# Recognition of phosphoribosylglycinamide formyltransferase by a helical minibinder

Phosphoribosylglycinamide formyltransferase is an enzyme of purine biosynthesis. The site studied here consisted largely of loops, where basic side chains lay beside a patch of glycine, aromatic and aliphatic residues.

Target sequence: MLKVAVMVSGRGSNLEAILQRQREGVLGAEVSLVVSNYPDVKAVQIANDFGIEVFVCSDRKGNDRKEAQMEISNMLTARDVGLVVLAGYDRILTKEFVRHWQGRIINIHPSLLPAFGGTLHAQAEALKHGVKISGCTVHFVTEDVDAGPIIAQAAVPVFENDTVESLSDRILREEHRILPEAIRLFAQGRLTIQNGKVLIKG

Starting 85-residue binder: SGRREISDKEFKELIKYLKEEAEKTNWDSLLPKGFEERDKIIDEHFDKFLNEFLEEKGLKISEKLLNYAAAIFLGAVFMYIFPYA

Computed backbone of the complex, before any changes:
Amino acid sequence: MLKVAVMVSGRGSNLEAILQRQREGVLGAEVSLVVSNYPDVKAVQIANDFGIEVFVCSDRKGNDRKEAQMEISNMLTARDVGLVVLAGYDRILTKEFVRHWQGRIINIHPSLLPAFGGTLHAQAEALKHGVKISGCTVHFVTEDVDAGPIIAQAAVPVFENDTVESLSDRILREEHRILPEAIRLFAQGRLTIQNGKVLIKG
Amino acid sequence: SGRREISDKEFKELIKYLKEEAEKTNWDSLLPKGFEERDKIIDEHFDKFLNEFLEEKGLKISEKLLNYAAAIFLGAVFMYIFPYA
Repeated sequence: MLKVAVMVSGRGSNLEAILQRQREGVLGAEVSLVVSNYPDVKAVQIANDFGIEVFVCSDRKGNDRKEAQMEISNMLTARDVGLVVLAGYDRILTKEFVRHWQGRIINIHPSLLPAFGGTLHAQAEALKHGVKISGCTVHFVTEDVDAGPIIAQAAVPVFENDTVESLSDRILREEHRILPEAIRLFAQGRLTIQNGKVLIKG
Repeated sequence: SGRREISDKEFKELIKYLKEEAEKTNWDSLLPKGFEERDKIIDEHFDKFLNEFLEEKGLKISEKLLNYAAAIFLGAVFMYIFPYA
């Protein structure tokens, strides 16, 4: 069974959605490790509540990002991890990490990429721009931030009276649906990349 | 120095203080868009708040507890800035 590591920095609502699918027997993979760069965030509590091993590895004062991500990569290898899922991870991956795990990293982003890529404020930027439709994107991670081959997208309406909170919550419901599905498709070997585009087999 | 080692109780007080300072700080007005400049500003504020707490109470802290406190402060700042991430 495919072993999955989920990398998080905060709230962990996508992590919780993934773990709930695993508990229900419908994820098709095993989340065996949660990696956090902070020890006292909600995502760590969620992982502990589900009985998942947590590896806390910070790249701030006392560590640099390259050293921290090398430690993470070594831990992932030691745990026989086959897929890395970025779900609210606040650090840009180094090119060394991306190259080592190429084809085995997916990310969820709260916009319809390529719109509003490269930001942690995508929902706020969408509201400020006045878009009428937004959504979320699951994609493979490459060295080009938020530009890797797209696995899945889901659209949501944007209403005139939306706040960042109301839009974000509407997008999160779709994230919770499409991210676990992308993990399942990967675990089934149904994702291939041809000419920079993802094809879903059978 | 004449400073004494922080106790478990005082460390819990330090953590609470750091989280409160993270919440009170107007990060939107302080933080630039660049990732590296952001980290530097957040680190500088952590050092300032930590030193104020330790000096006021006549305390010293081990490197291990300092690094743990720093990681907690940074997590609190990011949860404040990106509550939906």

The binder's second helix faced target Arg60, Lys61 and Arg91, while its third lay across Gly10 and the loop from Tyr38 to Val41. All structures and binding effects described here were computed, and none was measured in an experiment.

## Tyrosine 68 to methionine

Binder Tyr68, in the third helix, rested against target Pro39. Replacing it with methionine left predicted binding about the same, and the starting design remained the current lead. Met68 made no lasting contact, suggesting that the packing of ring against proline contributed little.

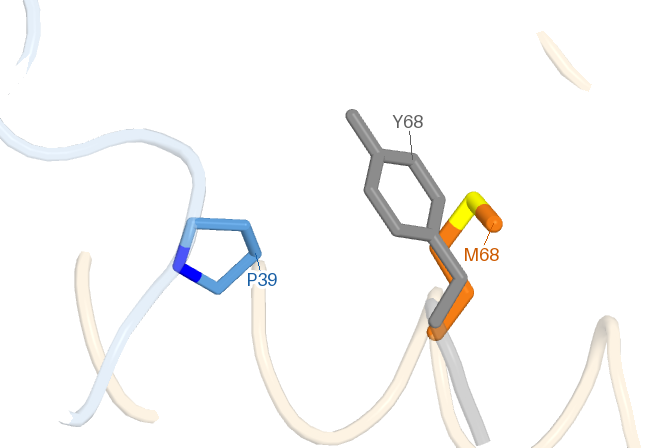
Tyrosine 68 to methionine beside target Pro39, with the old side chain gray, the new one orange and the target blue. Only one of the repeated predictions is pictured each time, with dashes for its possible hydrogen bonds; a bond that most other predictions lack is treated as absent in the text.

## Tyrosine 68 to glutamate

The next design exchanged the same ring beside target Pro39 for an acid. The mutation was predicted to be tolerated but was not kept. Glu68 found no steady partner, while binder Met79 gained contact with target Arg11. Position 68 thus appeared to accept quite different chemistries.

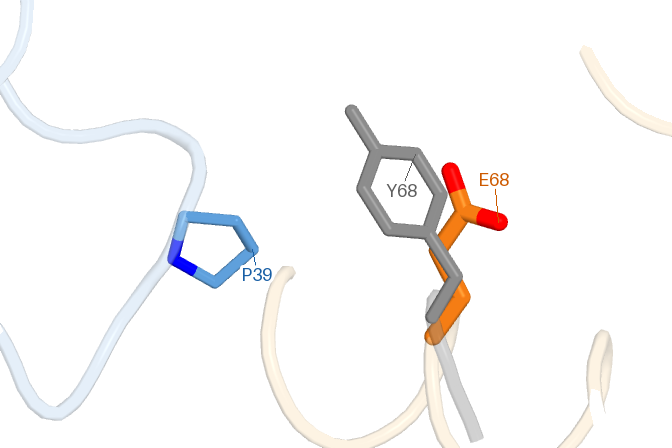
Tyrosine 68 to glutamate, shown with target Pro39.

## Phenylalanine 35 to lysine

In the second helix, binder Phe35 lay against target Arg91. The design with lysine here was a poorer predicted binder than the current lead. Lys35 touched target Ile92 instead. An aromatic face can lie comfortably along an arginine, whereas a second positive charge was probably unwelcome there.

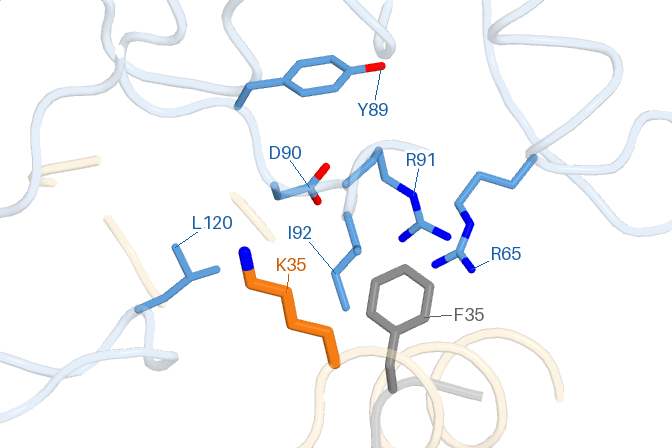
Phenylalanine 35 to lysine among target residues including Arg65, Arg91 and Ile92.

## Aspartate 39 to tyrosine

Binder Asp39, also in the second helix, formed salt bridges with target Arg60 and Arg91, and further engaged Arg60 through packing and a backbone hydrogen bond. With tyrosine in its place, predicted binding was far weaker. The binder could not be placed reliably, so its new contacts were unknown. A bulky neutral ring presumably could not replace a carboxylate shared by two arginines.

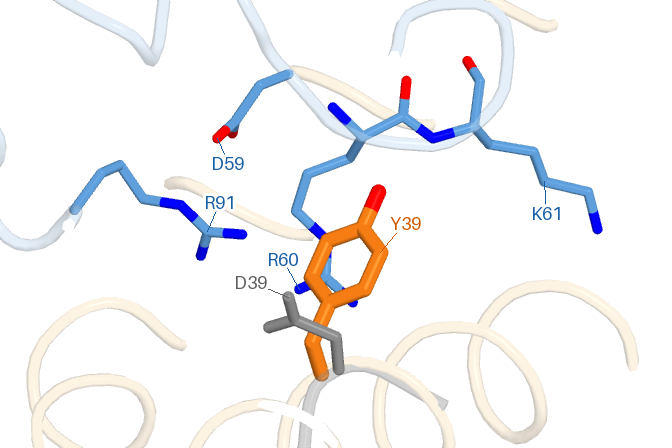
Aspartate 39 to tyrosine, laid onto the earlier design's pose near target Arg60, Lys61 and Arg91.

## Aspartate 47 to glycine

Two turns along that helix, binder Asp47 paired with target Lys61. Mutation to glycine was predicted to destabilize the complex severely. No dependable binding geometry emerged. Glycine removes the charge and also tends to loosen helices, and either effect could have been responsible.

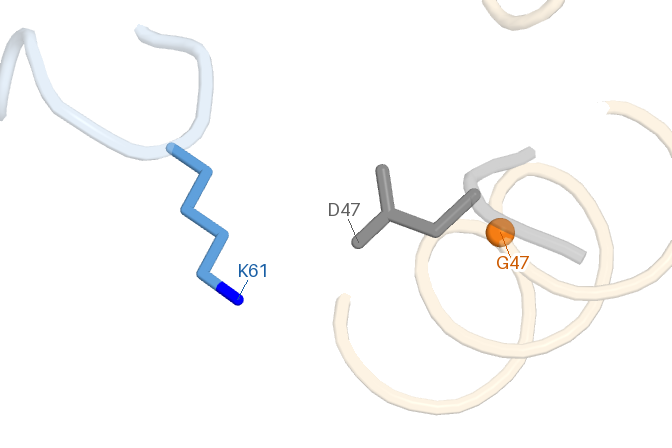
Aspartate 47 to glycine, shown with target Lys61.

## Methionine 79 to aspartate

Binder Met79 reached from the third helix to target Gly10 and Val41. Aspartate at this position was predicted to be damaging, and methionine stayed. Asp79 only grazed target Gly10, Arg11 and Val41. Its short side chain probably gave up the packing without reaching a polar partner that could compensate.

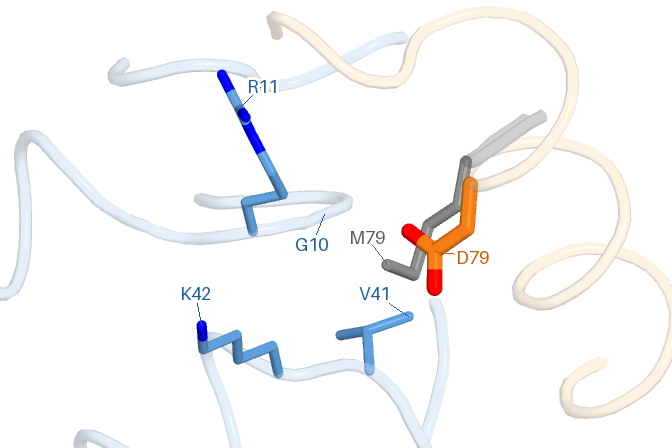
Methionine 79 to aspartate near target Gly10, Arg11, Val41 and Lys42.

## Leucine 74 to alanine

Binder Leu74, in the third helix, sat against target Tyr38 and Arg60. Shortening it to alanine gave a far better predicted binder, which became the current lead. Ala74 touched the same residues, so the contacts alone did not explain the gain. One possibility is that the branched leucine fitted awkwardly between them.

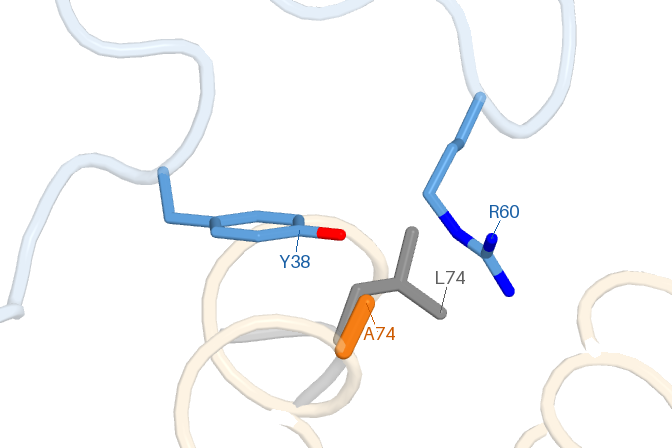
Leucine 74 to alanine beside target Tyr38 and Arg60.

## Aspartate 39 to alanine and phenylalanine 78 to tyrosine

In the new lead, binder Asp39 still bridged target Arg60 and Arg91, and Phe78 in the third helix contacted target Ser9, Gly10, Tyr38 and Asp90. Changing them to alanine and tyrosine, respectively, made predicted binding much weaker. Tyr78 preserved the ring's contacts, but Ala39 had no steady partner, and binder Phe35 lost contact with target Ile92. The missing salt bridges were the likelier cause, although a cost from the added hydroxyl could not be excluded.

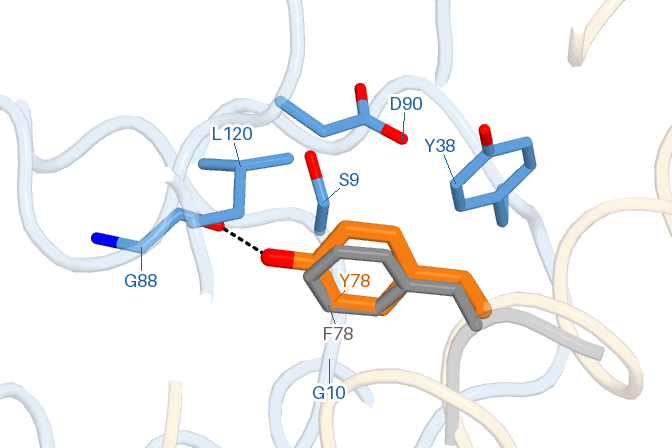
Phenylalanine 78 to tyrosine among target residues including Ser9, Gly10, Tyr38 and Asp90.

## Isoleucine 42 to glutamate

Binder Ile42, in the second helix, only brushed target Arg60. Glutamate here made no appreciable difference to predicted binding and was not retained. Glu42 did form a salt bridge with Arg60, but binder Arg38 also came close to that arginine, and their repulsion may have offset the benefit.

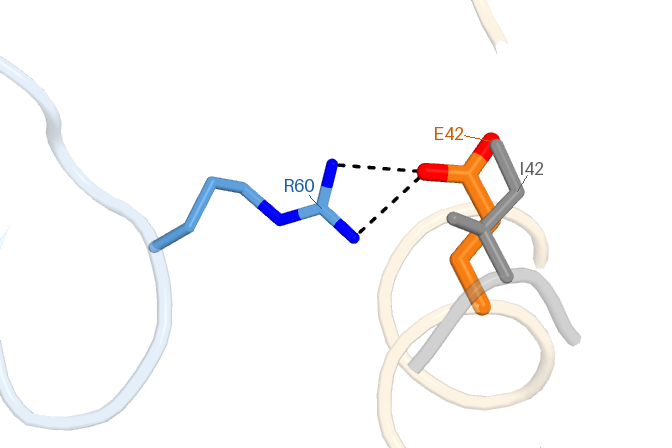
Isoleucine 42 to glutamate, shown with target Arg60.

## Aspartate 39 to tyrosine and glycine 75 to phenylalanine

This design put tyrosine in place of binder Asp39, the partner of target Arg60 and Arg91, and phenylalanine in place of Gly75, which lay in the third helix just within reach of target Tyr38 and Val41. The pair was predicted to be highly damaging. The binder's position became uncertain, as it had with Tyr39 alone. That mutation could have accounted for the loss, leaving the effect of Phe75 unresolved.

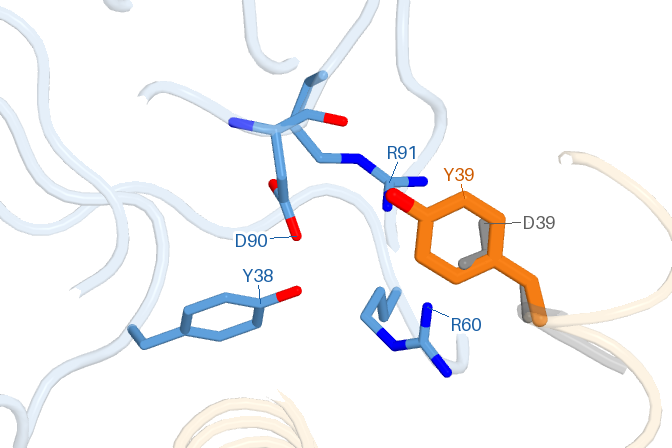
Aspartate 39 to tyrosine, laid onto the earlier design's pose near target Tyr38, Arg60, Asp90 and Arg91.

## Methionine 79 to glutamate and tyrosine 80 to leucine

At the end of the third helix, binder Met79 contacted target Gly10, Arg11 and Val41, while Tyr80 had no regular partner. With glutamate and leucine in their respective places, predicted binding was stronger, and both joined Ala74 in the current lead.

Glu79 kept the methionine's packing and added a hydrogen bond to the backbone of target Lys42. Leu80 made no steady contact, and binder Ala85 gained a backbone-to-backbone hydrogen bond with target Gly12. Being one methylene longer than aspartate, glutamate plausibly reached a donor that Asp79 could not. Neither mutation was tested alone, however, so the gain belonged to the pair.

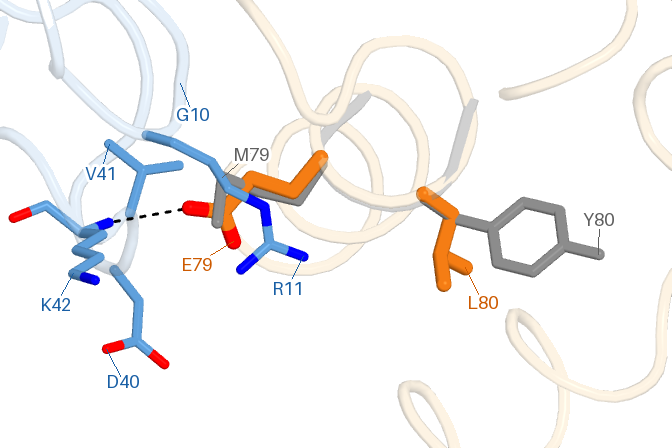
Methionine 79 to glutamate and tyrosine 80 to leucine near target Gly10, Arg11, Val41 and Lys42.

## Leucine 31 to arginine

Binder Leu31, in the loop between the first two helices, had no consistent contact with the target. Arginine there was predicted to stabilize the complex, and this design became the current lead. Arg31 lay against target His121, binder Phe35 gained contact with target Arg65, and binder Phe78 reached target Leu120. Binder Ala85 lost its backbone hydrogen bonds to target Arg11 and Gly12. The long arginine apparently extended the interface, with the added packing outweighing the loss at the tail.

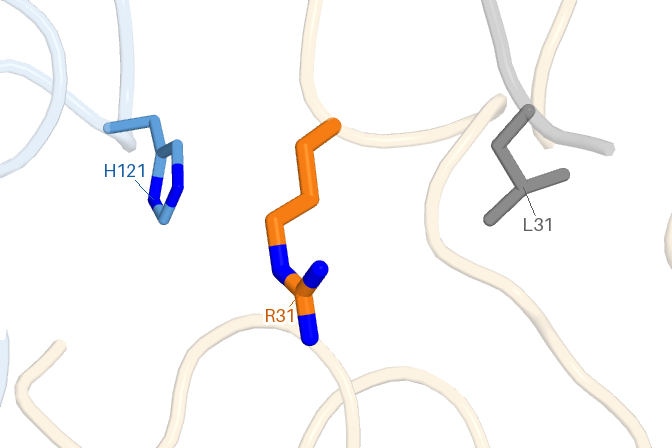
Leucine 31 to arginine beside target His121, with the old binder laid onto the new pose.

## Glutamate 20 to lysine and serine 29 to proline

Neither binder Glu20, in the first helix, nor Ser29, in the following loop, steadily touched the target. Their mutation to lysine and proline was predicted to be neutral, and the current lead stood. The new residues also lacked target partners, which probably explained the indifference. A salt bridge appeared between binder Arg38 and target Asp90 without evident benefit.

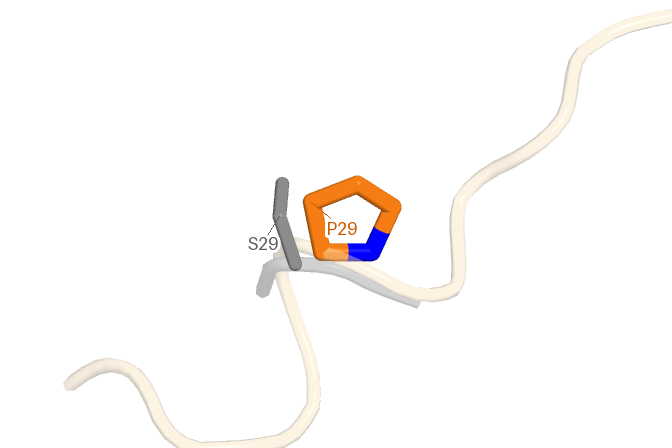
Serine 29 to proline, with no target residue close enough to be drawn.

## Isoleucine 42 to lysine

Binder Ile42, still in marginal contact with target Arg60, was next changed to lysine. Predicted binding was essentially unchanged, and isoleucine stayed. Lys42 skimmed target Tyr38 and Asp90, while binder Asp39 lost its packing against Arg60. Since either charge was tolerated, position 42 seemed peripheral.

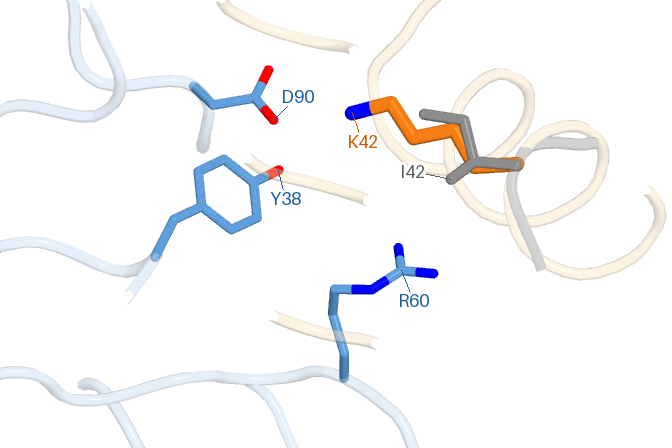
Isoleucine 42 to lysine near target Tyr38, Arg60 and Asp90.

## Lysine 19 to histidine and alanine 74 to lysine

Binder Lys19, in the first helix, formed a salt bridge with target Asp40, and Ala74 sat against target Tyr38 and Arg60. Histidine at 19 with lysine at 74 was predicted to be tolerated, but neither was carried forward.

His19 scarcely reached Asp40. Lys74 kept contact with Tyr38 but brought its charge near target Arg60 and Arg91, and binder Arg38 also approached Arg91. Binder Asp39 lost its salt bridge and packing with Arg60, and binder Phe46 parted from target Lys61, while binder Arg31 gained a backbone hydrogen bond to target His121. These mostly unfavorable changes did not explain the neutral outcome, though a flexible, unbranched lysine may have fitted where leucine had not.

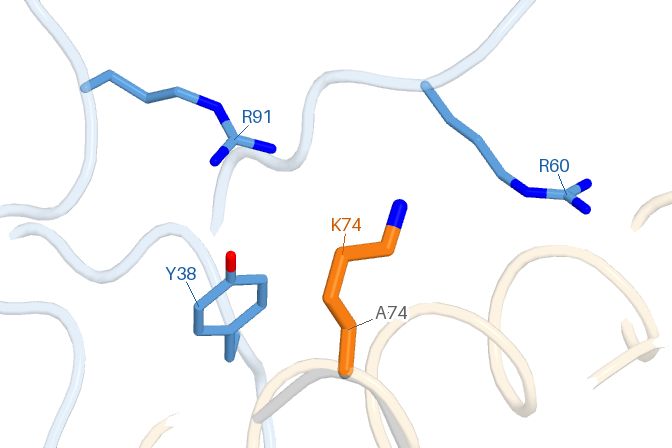
Alanine 74 to lysine near target Tyr38, Arg60 and Arg91.

## The resulting design

The best design combined leucine 74 to alanine, methionine 79 to glutamate, tyrosine 80 to leucine and leucine 31 to arginine. It was a far better predicted binder than the start, and its interface was modelled with confidence.

Final sequence: SGRREISDKEFKELIKYLKEEAEKTNWDSLRPKGFEERDKIIDEHFDKFLNEFLEEKGLKISEKLLNYAAAIFAGAVFELIFPYA

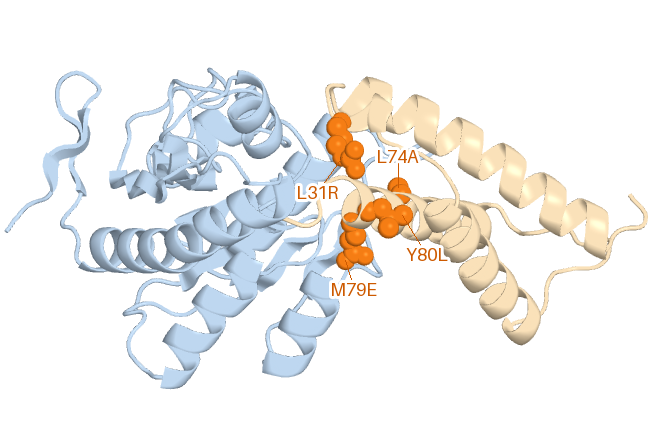
The whole final complex, with the target pale blue, the binder pale orange and the side chains that differ from the start as orange spheres.

## What the target wanted from a binder

The predictions favored an acidic second helix opposite target Arg60, Lys61 and Arg91. Binder Asp39 and Asp47 had the strongest support, while Asp43 also paired with Arg60 but was never varied. Nearby, aromatic Phe35 was preferred to lysine.

Along the binder's third helix, they favored alanine over leucine at 74, and Glu79, within reach of the target backbone, together with Leu80. A long arginine at 31 added contact with target His121. Binder Phe78, Phe82 and Tyr84 supplied aromatic packing, although their individual contributions were not isolated.

The changes to avoid, by these predictions, were replacing Asp39 with a neutral residue or introducing glycine at 47, lysine at 35 or aspartate at 79. Binder positions 20, 29, 42 and 68 offered latitude, and an extra salt bridge did not by itself ensure stronger predicted binding.